# Designing a minibinder for a Solitalea 2TM domain-containing protein

The target is a 2TM domain-containing protein from Solitalea.

Target sequence: MPQPKNDFAFLRKWEKERKENKWRFAIRIGILRYTLPVIAIVTIYDLINGIKDFDLYLKIRVWYGIPIYLLCGLLGGLLMWYNNEKRYKSLKGLD

Starting binder: DDDDDDDDDDEANQVTFKLMYPLYIAIDLKFNAVIEKYQKIKEEEELDEEEAEEILEELIEEALKEIFIIIIIFVIIILEVADHILHHQ

The two are predicted to dock like this:
Amino acid sequence: MPQPKNDFAFLRKWEKERKENKWRFAIRIGILRYTLPVIAIVTIYDLINGIKDFDLYLKIRVWYGIPIYLLCGLLGGLLMWYNNEKRYKSLKGLD
Amino acid sequence: DDDDDDDDDDEANQVTFKLMYPLYIAIDLKFNAVIEKYQKIKEEEELDEEEAEEILEELIEEALKEIFIIIIIFVIIILEVADHILHHQ
Repeated sequence: MPQPKNDFAFLRKWEKERKENKWRFAIRIGILRYTLPVIAIVTIYDLINGIKDFDLYLKIRVWYGIPIYLLCGLLGGLLMWYNNEKRYKSLKGLD
Repeated sequence: DDDDDDDDDDEANQVTFKLMYPLYIAIDLKFNAVIEKYQKIKEEEELDEEEAEEILEELIEEALKEIFIIIIIFVIIILEVADHILHHQ
């Protein structure tokens, strides 16, 4: 990856977004932006291919699968927050 | 919808974003394996409902253990990459 070219743009954008609660950011980005579209795509793919045993599908994919996808989305969002904060503090000289 | 999210503004976030897709694929494969294994066992063996439930629970438990290991590795990789990038800045 090349060095970031838009440090001022990043600072301007992140300074507004960092006022948001860390957990709310992780839900908004990690779950709503990334996880929900993936769940939708996987569900549509499964419906197109046909579900042979609906009770089994609900147990595996919905009861166990969806909470795990949500956990992964939340973790991804928290990691992105962490990365943004490290970059922000580095650029501001506050690390 | 992919406005500012396409900008290359941080190497660590790019790694996080790129690793999320293989993570989801790996999890999907583990759950698909549970469904396929259970259906194969059920077709090849005469199991009553109690025996079938026990087998399914065992398959789920094994898959969950593997999935959480994968998630832990994902988190470790991202944290190490972020520390590496910050250390070299």

All structures here are predictions, and every effect on binding was judged from a computer model of the interface rather than measured.

## The helical faces and the acidic N-terminus

The first trial made the replacements D5A+I60L in the binder. D5 had no stable contact, while I60 lay against the target's own I60 and Y64. Predicted binding was essentially unchanged, so the starting binder remained the working design. Leucine, similarly sized and nonpolar, reached the same partners.

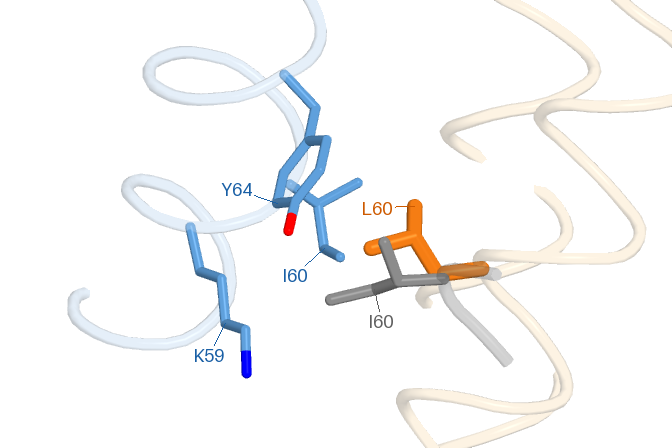
I60L beside target K59, I60 and Y64, with the old side chain gray, the new one orange and target residues blue. Here and below, any dashes link polar atoms that lie close in one sampled model; a bond that most other predictions lack is treated as absent in the text.

Trial 2 was D7L+T16V. D7 had no regular partner, and T16 touched target M80. Computed binding went up, and this became the working design. L7 settled against target F10, K13 and W14, V16 met G76 as well as M80, and binder D8 and D10 gained salt bridges. Added nonpolar contact probably helped, though neither replacement was tested alone.

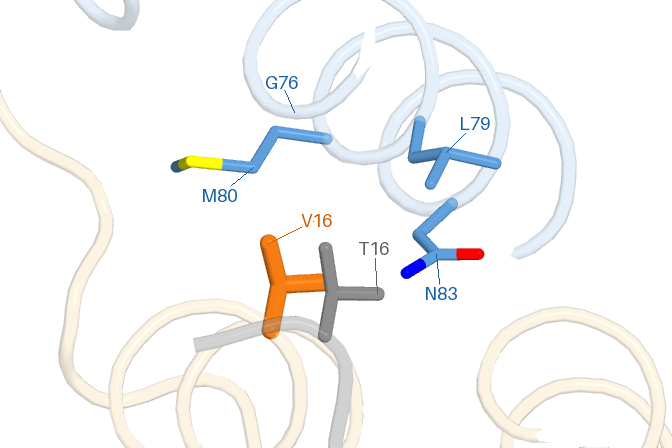
T16V with target G76, L79, M80 and N83.

Next came Y24F+I60L+H87D. Y24 sat among target V38, Y69 and C72, hydrogen bonding to T35 and the backbone of Y69 and G73. I60 still met target I60 and Y64, and H87 was free. The modelled interaction held level, and the edits were dropped. F24 lost the hydrogen bonds but kept most of the ring's contacts, suggesting that the hydroxyl was dispensable.

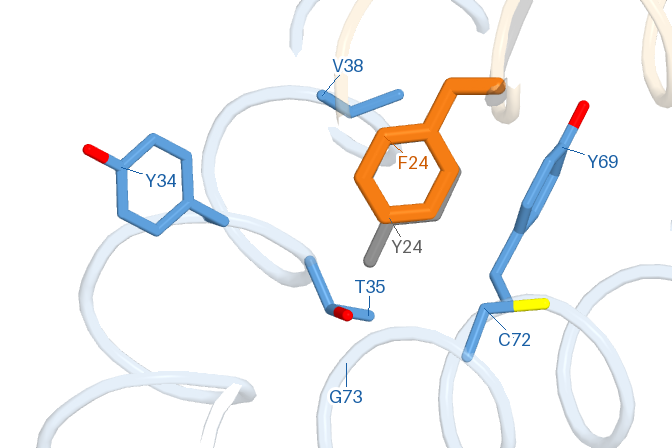
Y24F among target Y34, T35, V38, Y69, C72 and G73.

In trial 4, F31V+E57Y+Q89F, the old F31 spanned target I60, Y64, G65 and I68, E57 paired with target K59, and Q89 had no partner. The set was predicted to weaken binding and was discarded. V31 and Y57 only grazed the target, and F89 stayed free. Losing the broad ring, the salt bridge or both could explain it.

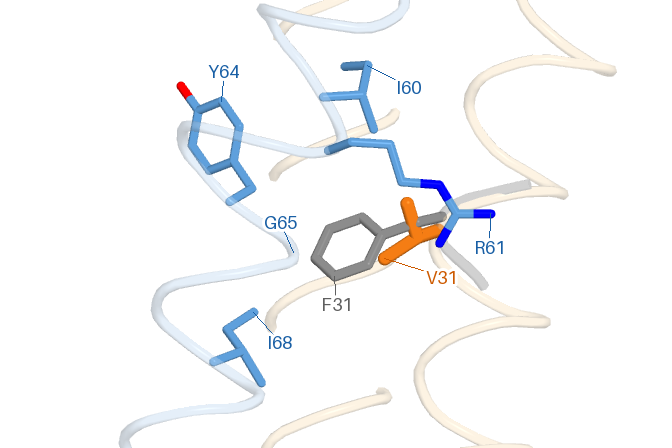
F31V with target I60, R61, Y64, G65 and I68.

D3P+I60L followed. D3 made a backbone hydrogen bond with target K13, and I60 had its usual partners. Computed binding hardly moved, so neither was kept. Leucine again preserved the contacts, while proline gave up a bond that apparently mattered little.

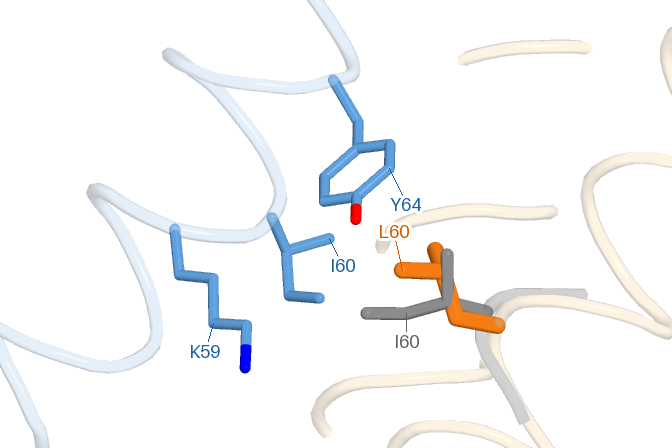
I60L near target K59, I60 and Y64.

## Around target R61, I68 and Y69

Trial 6 combined D6E+I27W+I67L. D6 was unengaged, I27 rested on target I68 and Y69, and I67 touched target I68. The modelled interaction got much weaker, and the working design stood. W27 and L67 kept those partners, but binder Y24 and L7 lost some contacts. Bulky tryptophan may have shifted the helices, although the contacts alone don't explain so large a drop.

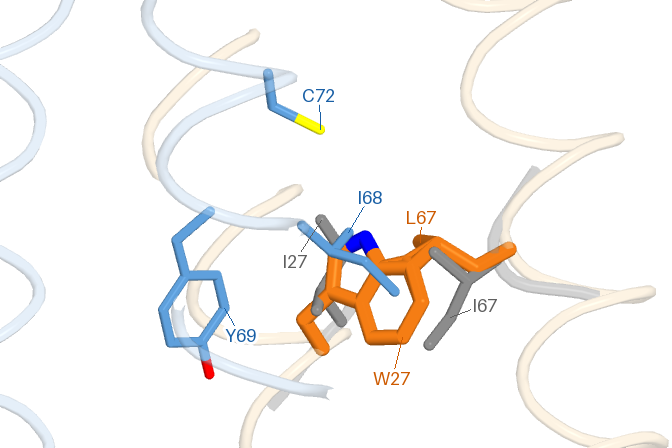
I27W+I67L against target I68, Y69 and C72.

D1N+I27K+D28S changed the free D1, the same I27, and D28, which formed a salt bridge with target R61. Predicted binding was sharply reduced, and the set was dropped. K27 lay against target Y69 and C72, while S28 offered R61 only a hydrogen bond. A charge in a nonpolar patch and a lost ion pair are both plausible costs.

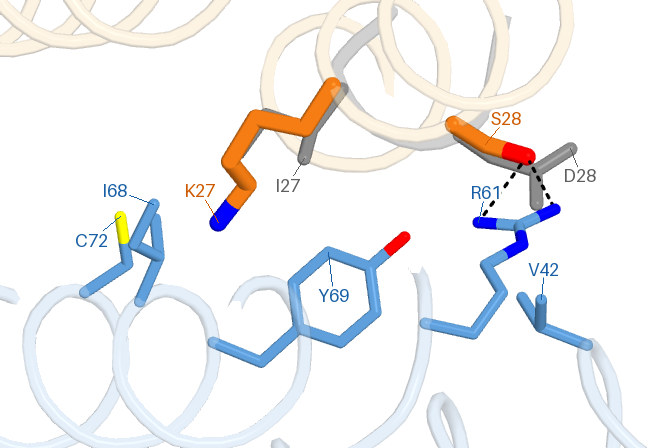
I27K+D28S with target V42, R61, I68, Y69 and C72.

Trial 8 was D3P+D6E+D8N. D3 bonded to target K13, D6 had no partner, and D8 paired with target R33. Computed binding stayed about the same, and nothing was carried forward. None of the new residues held a contact, so these polar links seemed to contribute little.

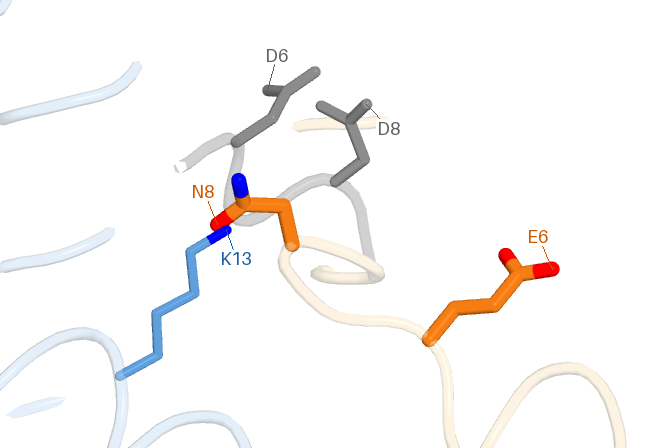
D6E+D8N and target K13, with the old binder laid onto the new pose.

Before A12E+D28E+I35L, A12 touched target N83, D28 paired with R61, and I35 met target L56 and I60. Computed binding went down, so the edits were set aside. E12 reached target R87 and L35 kept its partners. E28 retained the salt bridge and hydrogen bonded to Y69, but also approached target D46, where repulsion may have penalized the longer acid.

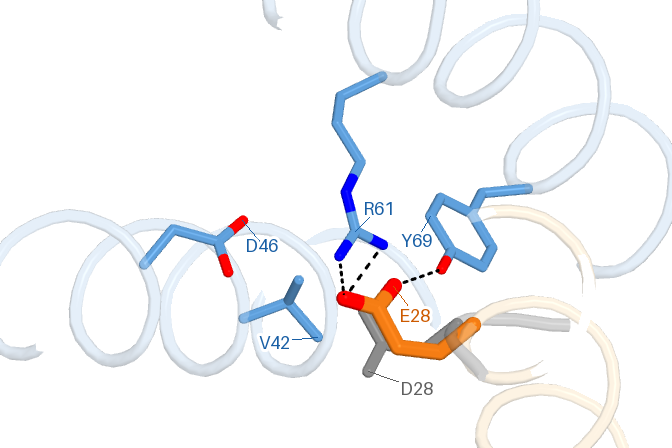
D28E among target V42, D46, R61 and Y69.

D2L+D5E+E53D altered residues with no lasting target contact in the working design. The modelled interaction was comparable, and the set was not kept. The new side chains found no partners either, which likely explains the indifference.

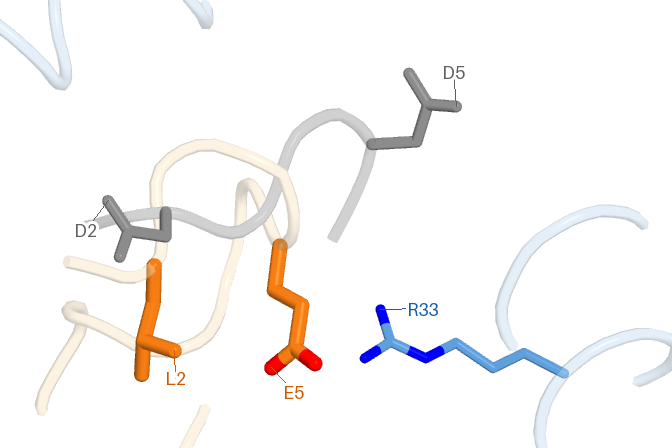
D2L+D5E and target R33, with the old binder overlaid on the new pose.

## Around target Y34, C72 and M80

Trial 11 made F17Y+I71F+L86D. F17 touched target Y34, I71 touched C72, and L86 lay along target K86 and S90. Predicted binding was reduced, leaving the working design in place. Y17 stayed on Y34, F71 added target I68 and L71, and D86 formed a salt bridge with K86. Meanwhile binder L7 lost K13 and W14, so the local gains may have come with a poorer overall fit.

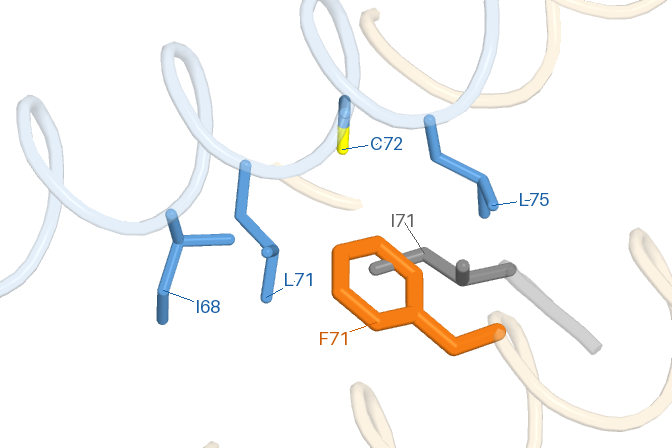
I71F with target I68, L71, C72 and L75.

Then came Y24F+I27V+A82T. Y24 had its hydrogen bonds around target T35, I27 met I68 and Y69, and A82 just brushed target N83. The modelled interaction got stronger, making this the working design. F24 contacted target Y34, V38, Y69 and C72, V27 kept Y69, and T82 hydrogen bonded to N83. Since Y24F had appeared in a neutral set, the smaller residue at 27, the new bond or the combination may be responsible.

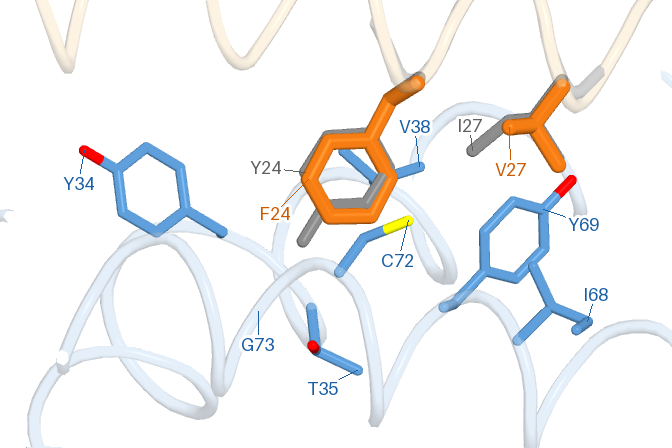
Y24F+I27V with target Y34, T35, V38, I68, Y69, C72 and G73.

Trial 13 was D8I+F17A+Q39L. D8 now had no stable partner, F17 touched target R33, Y34 and M80, and Q39 touched target L56. Computed binding went up, and all three joined the working design. I8 lay against target I29, R33 and M80, A17 kept only Y34, and L39 met K52 and L56. Removing the ring at 17 may have made room for isoleucine, which took over R33 and M80.

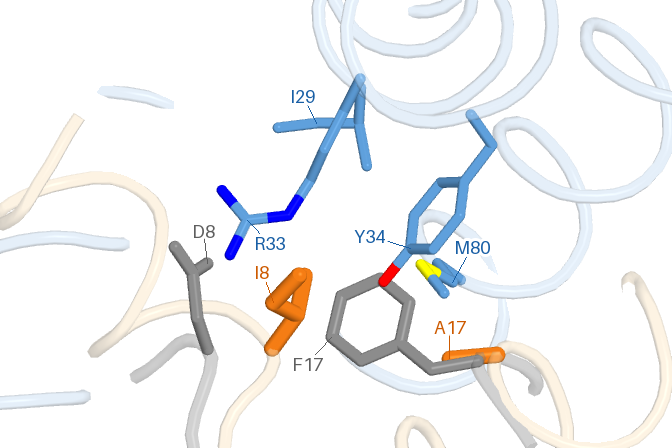
D8I+F17A beside target I29, R33, Y34 and M80.

In D10S+F24H, the old D10 skimmed target N84 and R87, and F24 sat among Y34, T35, V38, Y69 and C72. Predicted binding was about unchanged, and the pair was not adopted. S10 touched R87, while H24 kept most of the site and restored hydrogen bonds to T35 and the Y69 backbone. The site appears to accept both polar and nonpolar rings.

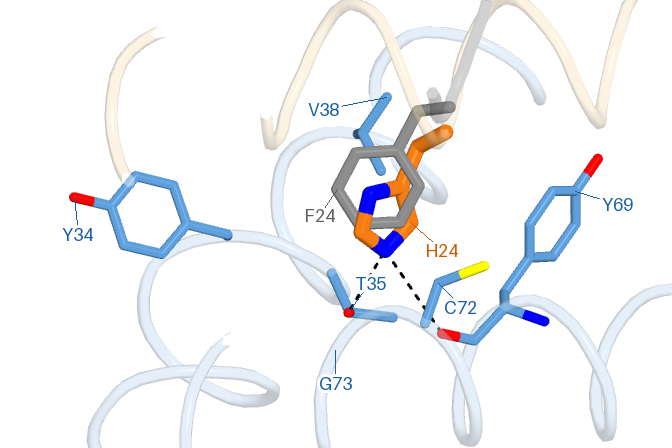
F24H among target Y34, T35, V38, Y69, C72 and G73.

D6S+I71V came next. D6 now formed a salt bridge with target K13, and I71 touched C72. Computed binding held steady, so the working design stayed. Both shorter side chains only brushed the target, suggesting that neither original contact was essential.

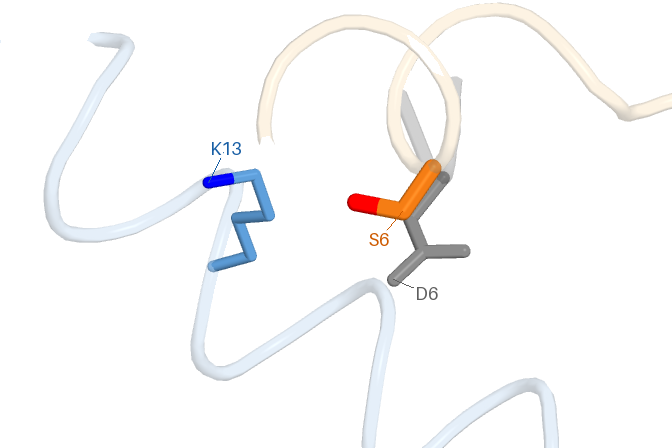
D6S beside target K13.

Trial 16 was V16W+I60N. V16 lay on target G76 and M80, and I60 on target I60 and Y64. The modelled interaction got weaker, and both were dropped. W16 additionally reached target I29 and Y34 and bonded to the G76 backbone, but binder I8 lost I29. N60 kept its neighbours. Crowding by tryptophan, or a polar amide in a nonpolar site, could account for the decline.

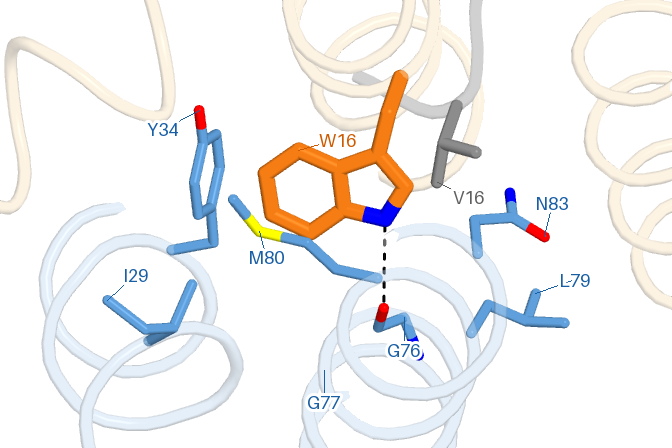
V16W with target I29, Y34, G76, G77, L79, M80 and N83.

## Along the binder's third helix

Y21H+I71E+F74L changed residues that touched target Y34, C72 and L79, respectively. The combination was predicted to weaken binding and was not kept. H21 and L74 lost contact, and E71 lay against target L75. Lost aromatic contacts and an acid beside leucine probably suited this greasy surface poorly.

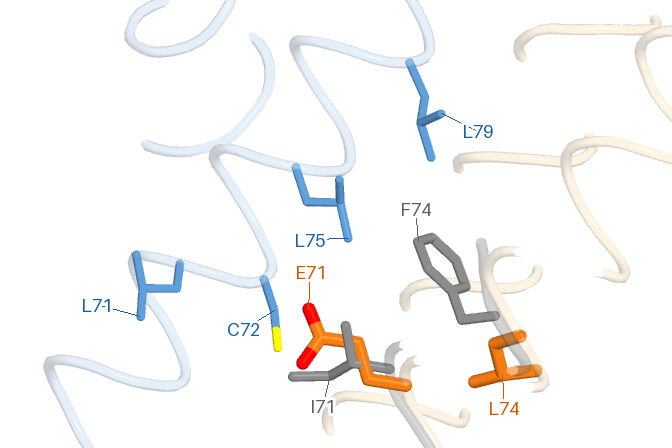
I71E+F74L near target L71, C72, L75 and L79.

For F68L+D83Y, the old F68 met target I68 and L71, and D83 paired with target K86. Computed binding showed no clear change, and the working design stayed. Neither new residue held a contact, and binder T82 lost N83. The contacts don't explain why these losses were tolerated.

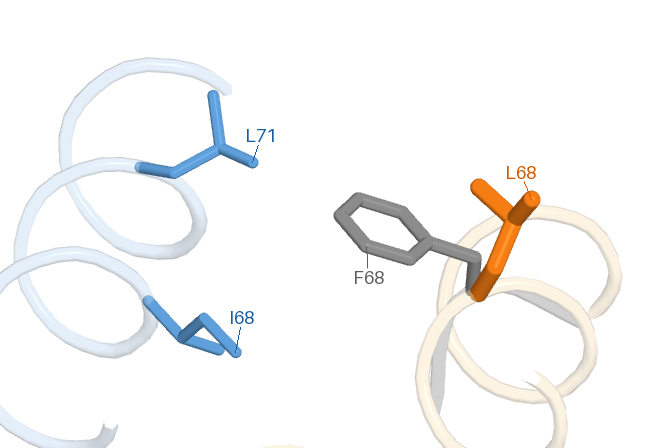
F68L with target I68 and L71.

Trial 19 was I60L+V81Q+H87D. Of the old residues, only I60 engaged the target, at I60 and Y64. The modelled interaction was much the same, so the edits were left out. L60 again stood in for isoleucine, Q81 stayed free, and D87 gained a salt bridge with target K86 that brought no evident benefit.

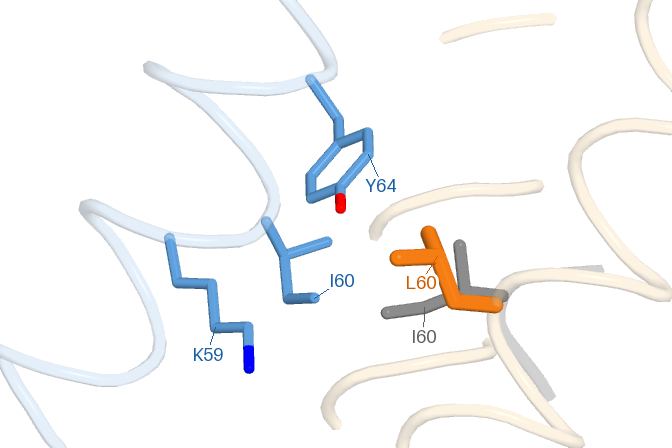
I60L alongside target K59, I60 and Y64.

## What this target wants

The best design came from trial 13 and carried D7L+D8I+T16V+F17A+Y24F+I27V+Q39L+A82T. Its predicted binding was far stronger than the starting binder's, and its interface was modelled with confidence.

Final sequence: DDDDDDLIDDEANQVVAKLMYPLFIAVDLKFNAVIEKYLKIKEEEELDEEEAEEILEELIEEALKEIFIIIIIFVIIILEVTDHILHHQ

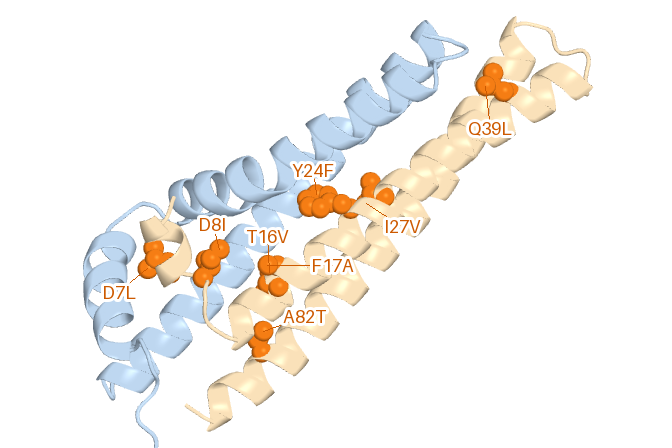
The final complex, with the target pale blue, the binder pale orange and side chains that differ from the start as orange spheres.

The predictions favor a long, mostly nonpolar face with side chains sized to fit, though the grouped edits leave individual contributions uncertain. Near the N-terminus, they favor aliphatic residues at binder 7 and 8, against target W14, I29 and M80, with compact residues at 16 and 17. In the middle they favor a ring at 24, a small nonpolar residue at 27, aspartate at 28 facing target R61, and phenylalanine at 31 over target Y64 and G65. Leucine at 39 and threonine at 82 also came with predicted gains, while 60 accepted isoleucine or leucine and 71 isoleucine or valine.

The sets that reduced predicted binding warn against tryptophan at 16 or 27, charge at 27 or 71, phenylalanine at 71, asparagine at 60, a longer or neutral residue at 28, and loss of the ring at 31. Salt bridges at the ends of the interface could often be added or removed with little computed effect.